# Fitting a nanobody to a loop surface of serine acetyltransferase

How does a binder grip a surface made mostly of loops, where charged side chains lie among prolines, small hydrophobic residues and aromatic rings? Covering nonpolar atoms is generally favorable, but any polar group stripped of its water needs a new partner. This is the problem posed by a site on the target, serine acetyltransferase from Coriobacteriia, and the binder facing it is a nanobody (VHH).

Target sequence: MNINADFVVAAGGKGFPRSLGTLLLNPCFHAVALFRLSALLYRGHLEPLAKIVWCLNRMLYHVDLDYKAKLAPGFRLVHGLGVVIGAGVVSEGPLTVYQGVTIGGSHGRHREDGRGGVFWQPHFGSDVTLYTNSCVFGPVYVGDGAIVKAARIVTEDVEPGRKI

Starting nanobody sequence: EVQLVESGGGLVQPGGSLRLSCAASGFTIEAYAISWVRQAPGKGLEWIGRINAFGDIEYNPSLQSLVTISRDNSKNTLYLQMNSLRAEDTATYYCARDDYYYNYYSYWGQGTTVTVSS

Every structure here is predicted, and every binding outcome is inferred from those structures rather than measured. Residues are numbered sequentially along each chain, not by an antibody scheme. Each round makes one mutation in the binding loops (CDR1, CDR2 or CDR3) of the best design so far.

## Round 1: E30->D

Taken alone, the E30->D variant is predicted to bind less tightly than the starting design. In CDR1, E30 only grazes the target's N4, A5 and P73. Aspartate keeps the charge on a shorter side chain, yet the variant cannot be placed reliably on the target. Reach may matter, but such faint contacts do not explain the loss. E30 stays.

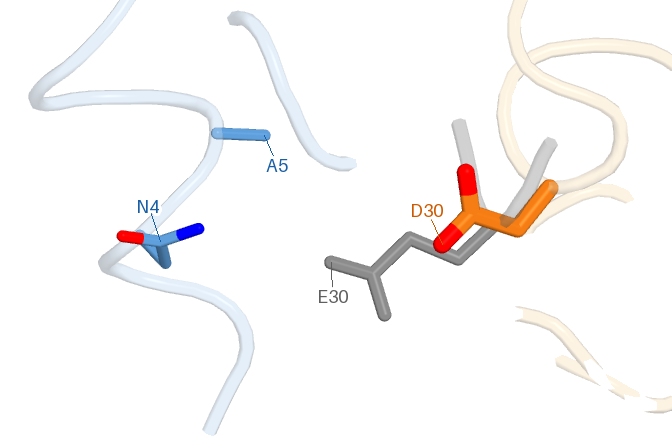
E30->D near the target's N4 and A5, with the old side chain gray, the new one orange and target residues blue. Here and below, any dashes link polar atoms that lie close in one sampled model; some don't hold up in repeat predictions, and the text doesn't count them.

## Round 2: Y100->F

If the binder acquires Y100->F, the complex is expected to be about as stable as before. Y100, in CDR3, lies against the target's E92 and R115 and hydrogen-bonds to R115. Phenylalanine keeps only the packing with R115, while the binder's Y104 gains contact with the target's P160. The hydroxyl seems dispensable, but removing it brings no advantage, so Y100 stays.

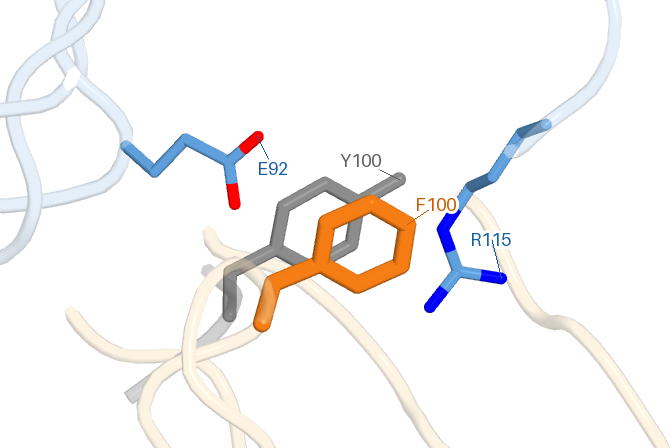
Y100->F beside the target's E92 and R115.

## Round 3: D98->M

For the D98->M variant, the predicted strength of binding shrinks. D98, in CDR3, only brushes the target's D144, and with methionine there is no dependable model of the complex. The contacts offer little explanation; perhaps the aspartate supports the shape of its own loop. The mutation is dropped.

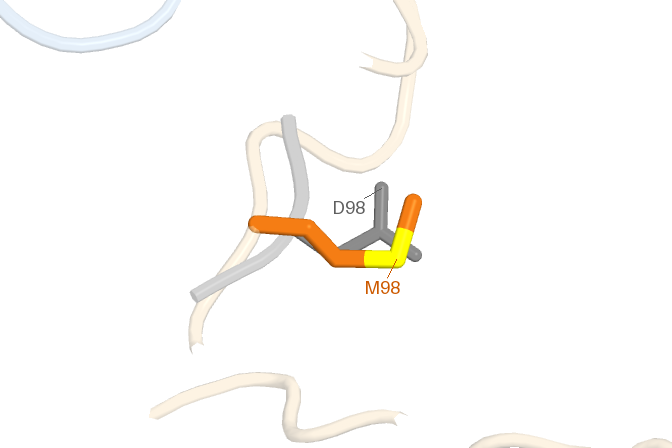
D98->M, with no target residue close enough to be drawn.

## Round 4: Y101->L

Engineered into the best design so far, Y101->L roughly preserves predicted binding. In CDR3, Y101 rests against the target's E92, H123, F124 and Y141 and hydrogen-bonds to E92 and H123. Leucine loses those bonds and the E92 contact but still meets H123, F124 and Y141. This suggests that hydrophobic coverage of the aromatic patch matters more than the hydrogen bonds. With nothing gained, Y101 is retained.

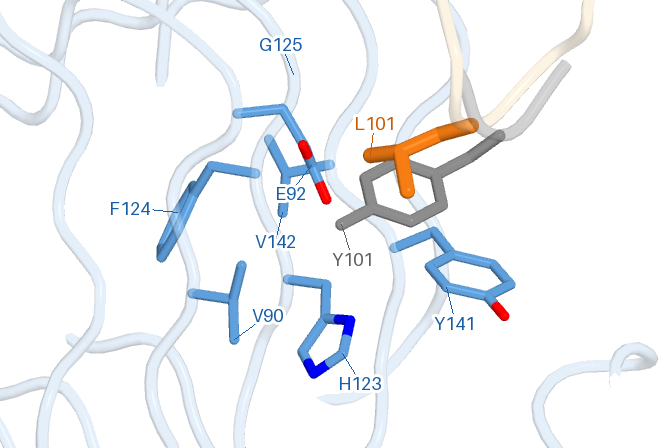
Y101->L among target residues including E92, H123, F124 and Y141.

## Round 5: F54->G

On its own, F54->G is predicted to leave the nanobody less tightly bound than the best design so far. The F54 ring, in CDR2, spreads across the target's K70, L71, A72, V90 and E92. Glycine removes that whole nonpolar surface and frees the backbone, and either change could explain why the binder's placement becomes uncertain. F54 stays.

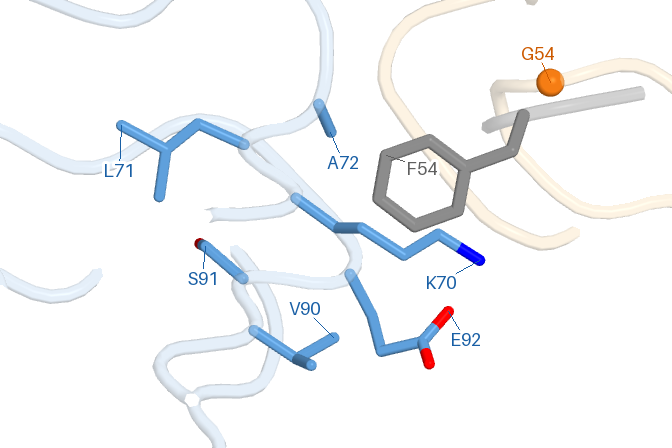
F54->G laid onto the earlier design's pose, near the target's K70, L71, A72, V90 and E92.

## Round 6: F54->P

With F54->P in the binder, the complex is expected to be less stable, and no trustworthy bound arrangement emerges. Proline is nonpolar, but its small ring folds back onto the backbone and probably cannot span the target patch from K70 to E92. Since flexible glycine and rigid proline both lose, the missing phenyl ring is the simplest shared explanation. F54 is kept.

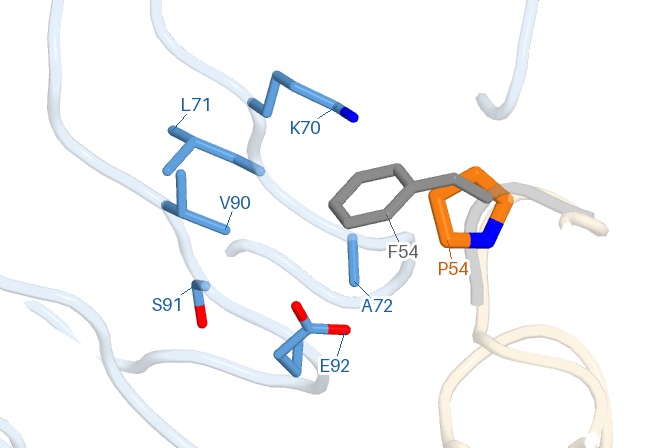
F54->P laid onto the earlier design's pose, near the target's K70, L71, A72, V90 and E92.

## Round 7: A53->I

For A53->I, computed binding weakens. The methyl group of A53, in CDR2, sits against the target's A72, whereas the isoleucine variant has no well-defined position on the target. A close fit between alanines may leave no room for a larger side chain, however hydrophobic. A53 stays.

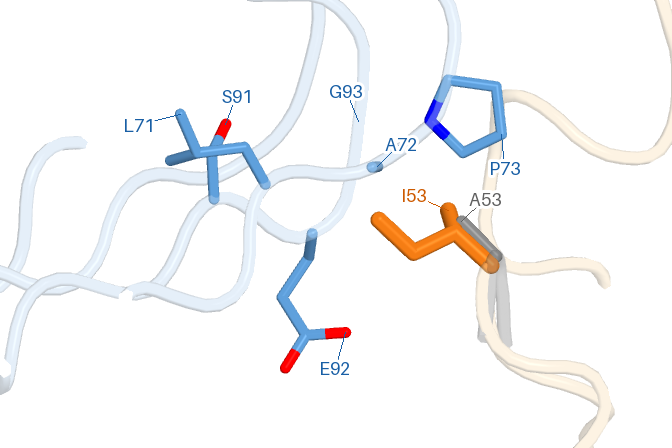
A53->I laid onto the earlier design's pose, near target residues including L71, A72, P73 and E92.

## Round 8: D99->T

Introduced into the best design so far, D99->T loosens predicted binding. D99, in CDR3, touches the target's D144 and hydrogen-bonds to its backbone, despite their like charges. Threonine removes the repulsion, but the complex can no longer be modelled with confidence. The backbone bond plausibly outweighs the cost of the nearby charge, and D99 remains.

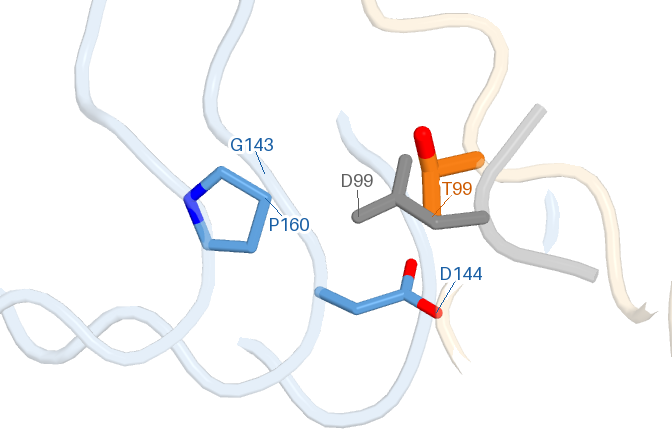
D99->T near the target's G143, D144 and P160.

## Round 9: R97->Y

Taken alone, the R97->Y variant is expected to bind less tightly than the best design so far. R97, at the start of CDR3, forms a salt bridge with the target's D127. Tyrosine has no positive charge to offer that carboxylate, and the variant's binding geometry is unresolved. The lost ion pair is the likely cause, and R97 stays.

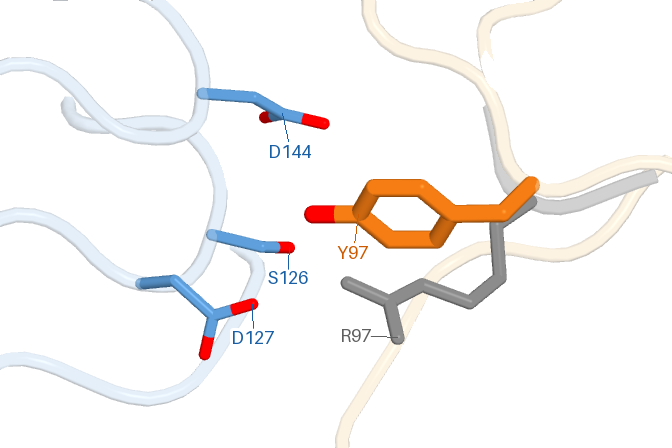
R97->Y laid onto the earlier design's pose, near the target's S126, D127 and D144.

## Round 10: Y102->F

Once the binder acquires Y102->F, the complex is predicted to be more stable. Y102, in CDR3, lies along the target's Y141, G143, E159 and P160 and hydrogen-bonds to the backbone of V158. Phenylalanine gives up that bond and keeps the packing. Elsewhere, the binder's E30 gains a hydrogen bond to the target's N2, binder Y104 meets target P160, and binder Y101 loses its bond to target H123.

The hydroxyl may cost more to strip of water than its bond repays, though the other shifts could also contribute. F102 is carried forward.

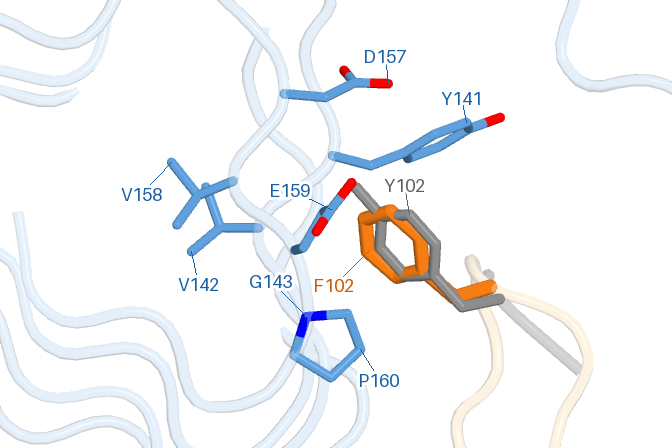
Y102->F beside target residues including Y141, G143, V158, E159 and P160.

## Round 11: Y32->F

For the Y32->F variant, predicted binding strength falls sharply. Y32, in CDR1, rests on the target's P94, S126 and D127 and hydrogen-bonds to D127. Phenylalanine lacks only the hydroxyl, yet the binder no longer docks convincingly. The same substitution helps at binder position 102, but here the hydroxyl's partner is a charged residue, which probably makes the bond much harder to spare. Y32 stays.

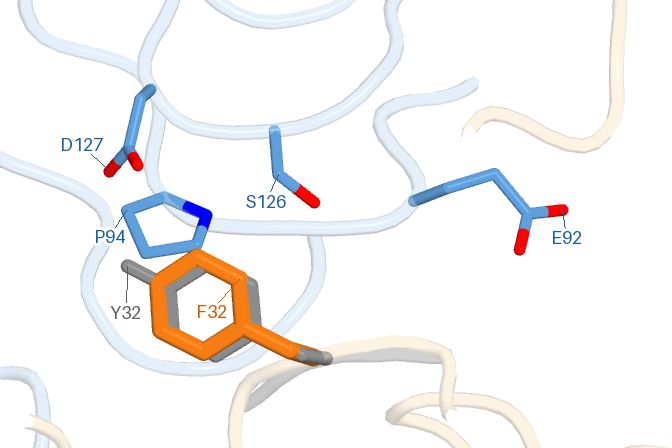
Y32->F near the target's E92, P94, S126 and D127.

## Round 12: Y32->N

Built into the best design so far, Y32->N greatly loosens modelled binding and leaves the binder's position in doubt. Asparagine can donate hydrogen bonds, but it is probably too short to reach the target's D127 or cover P94 and S126. Together with the phenylalanine result, this suggests that the position needs a donor held out on a ring. Y32 is kept.

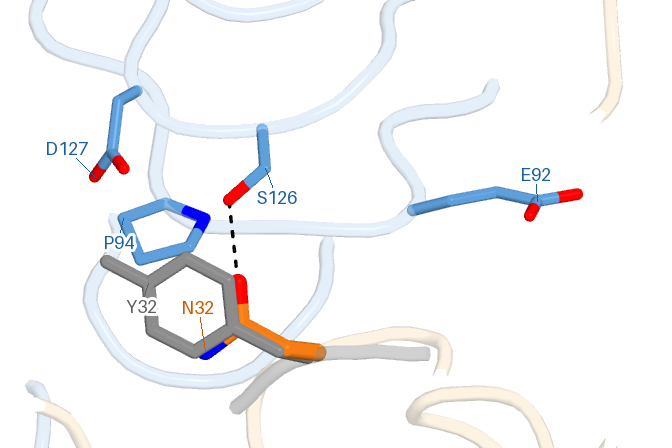
Y32->N near the target's E92, P94, S126 and D127.

## Round 13: E30->Y

By itself, E30->Y is predicted to give tighter binding than the best design so far. The glutamate's hydrogen bond to the target's N2 gives way to tyrosine packing against the target's A5 and P73, while binder Y101 loses a contact with target G125. Alanine and proline offer nonpolar surfaces that likely suit a ring better than a carboxylate. Y30 is carried forward with F102.

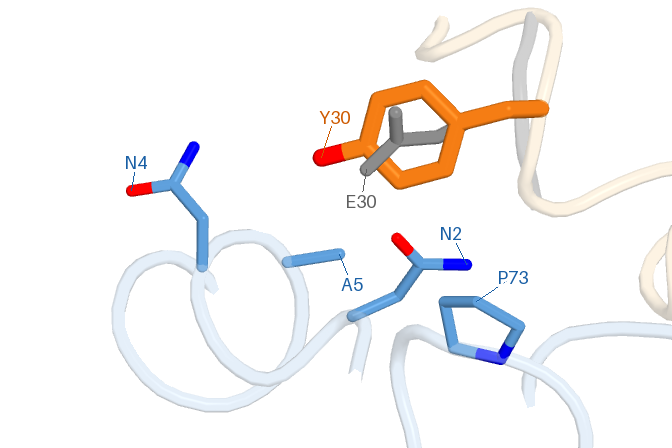
E30->Y near the target's N2, N4, A5 and P73.

## Round 14: Y101->S

If the binder takes on Y101->S, the complex is expected to be far less stable. At this stage Y101 hydrogen-bonds to the target's E92 and lies against E92, H123, F124 and Y141; with serine, no reliable interface is found. Leucine is tolerated in the earlier design while a small hydroxyl-bearing residue fails here, which again points to hydrophobic bulk. Y101 stays.

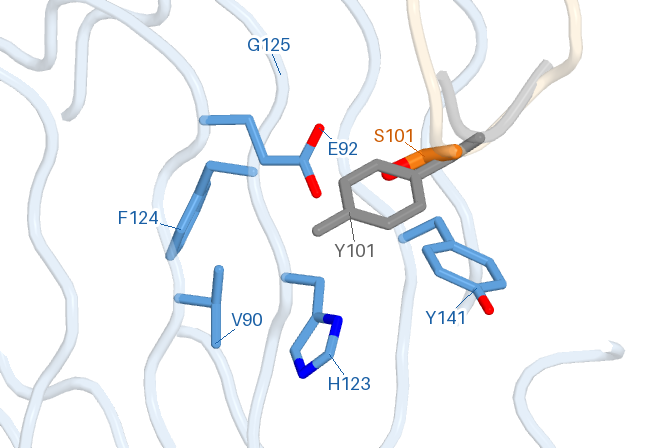
Y101->S among target residues including E92, H123, F124 and Y141.

## Round 15: A53->Y

For A53->Y, computed binding strength drops steeply. A large ring replaces the methyl group that meets the target's A72, and the variant has no credible placement. As with isoleucine, crowding is the likely reason. A53 remains.

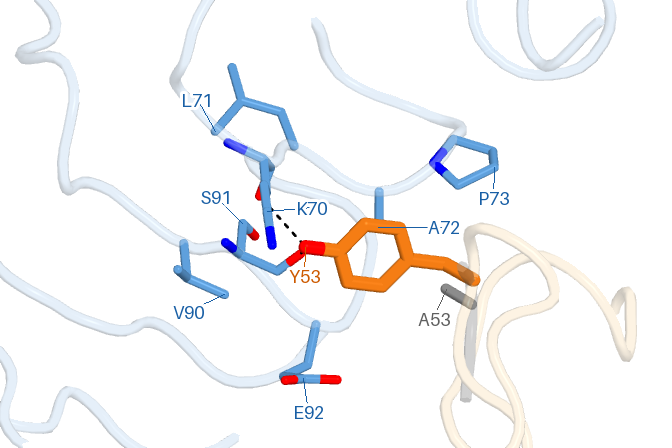
A53->Y near target residues including K70, A72, P73 and E92.

## Round 16: Y30->V

Placed in the best design so far, Y30->V loosens predicted binding. Valine touches the target's N2 instead of the A5 and P73 that tyrosine covers. Being nonpolar is apparently not enough, because the side chain must also reach the patch. Y30 is retained.

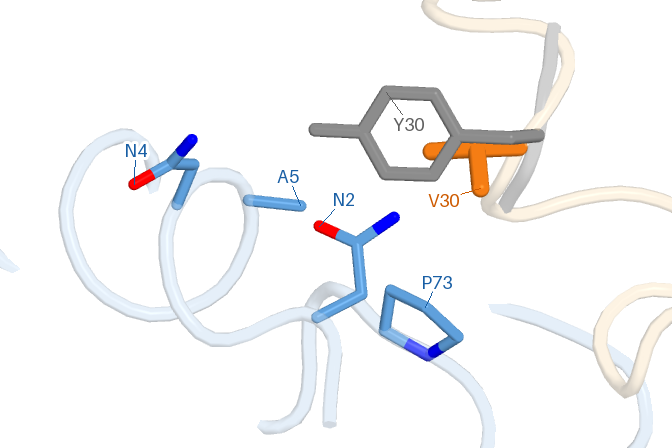
Y30->V near the target's N2, N4, A5 and P73.

## Round 17: Y100->K

Taken alone, the Y100->K variant is predicted to bind far more tightly than the best design so far. Y100 at this point leans on the target's R115 and hydrogen-bonds to it. Lysine instead forms a salt bridge with the target's E92, although its positive charge lies near R115. The new ion pair appears to outweigh both that repulsion and the lost contacts, consistent with the earlier sign that this hydroxyl is dispensable. K100 is carried forward.

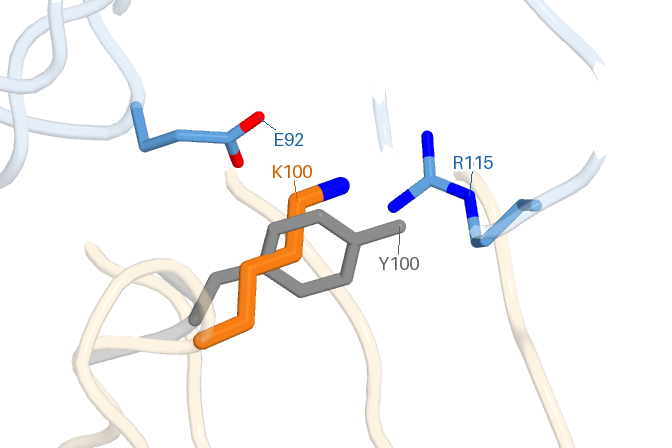
Y100->K beside the target's E92 and R115.

## The final design: E30->Y, Y100->K and Y102->F

The best design overall combines these three mutations. It is predicted to bind far better than the starting nanobody, and its interface is modelled with confidence.

Final sequence: EVQLVESGGGLVQPGGSLRLSCAASGFTIYAYAISWVRQAPGKGLEWIGRINAFGDIEYNPSLQSLVTISRDNSKNTLYLQMNSLRAEDTATYYCARDDKYFNYYSYWGQGTTVTVSS

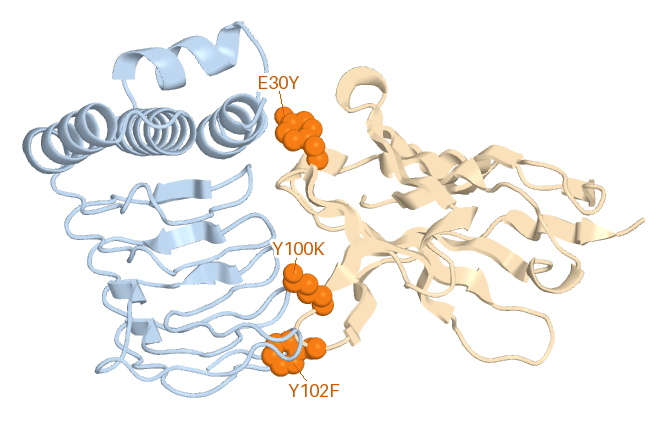
The whole final complex, with the target pale blue, the binder pale orange and the side chains that differ from the start as orange spheres.

## What this target wants from a binder

The predictions favor well-placed partners for the target's acidic residues. Binder K100 pairs with target E92, and binder R97 and the Y32 hydroxyl both engage target D127. Binder D99 bonds to the backbone of target D144. A nearby like charge appears acceptable at binder positions 99 and 100, where it comes with a specific polar interaction.

Around these, the predictions favor nonpolar surfaces of the right size: tyrosine at binder position 30 for the target's A5 and P73, phenylalanine at 54 for the target's K70 to A72 stretch, and phenylalanine at 102 for the target's Y141 and P160. Binder position 101 calls for bulk, either tyrosine or leucine, against the target's H123, F124 and Y141, whereas position 53 does best as a small alanine.

The predictions disfavor enlarging binder residue 53, putting short side chains at 30, removing the phenyl ring at 54 or shrinking 101 to serine. They also go against every replacement tried at Y32, R97, D98 and D99, even though D98 has little contact with the target. Each tyrosine hydroxyl is best judged by its surroundings, since the models favor keeping it at binder position 32, are indifferent to it at 100 and favor removing it at 102.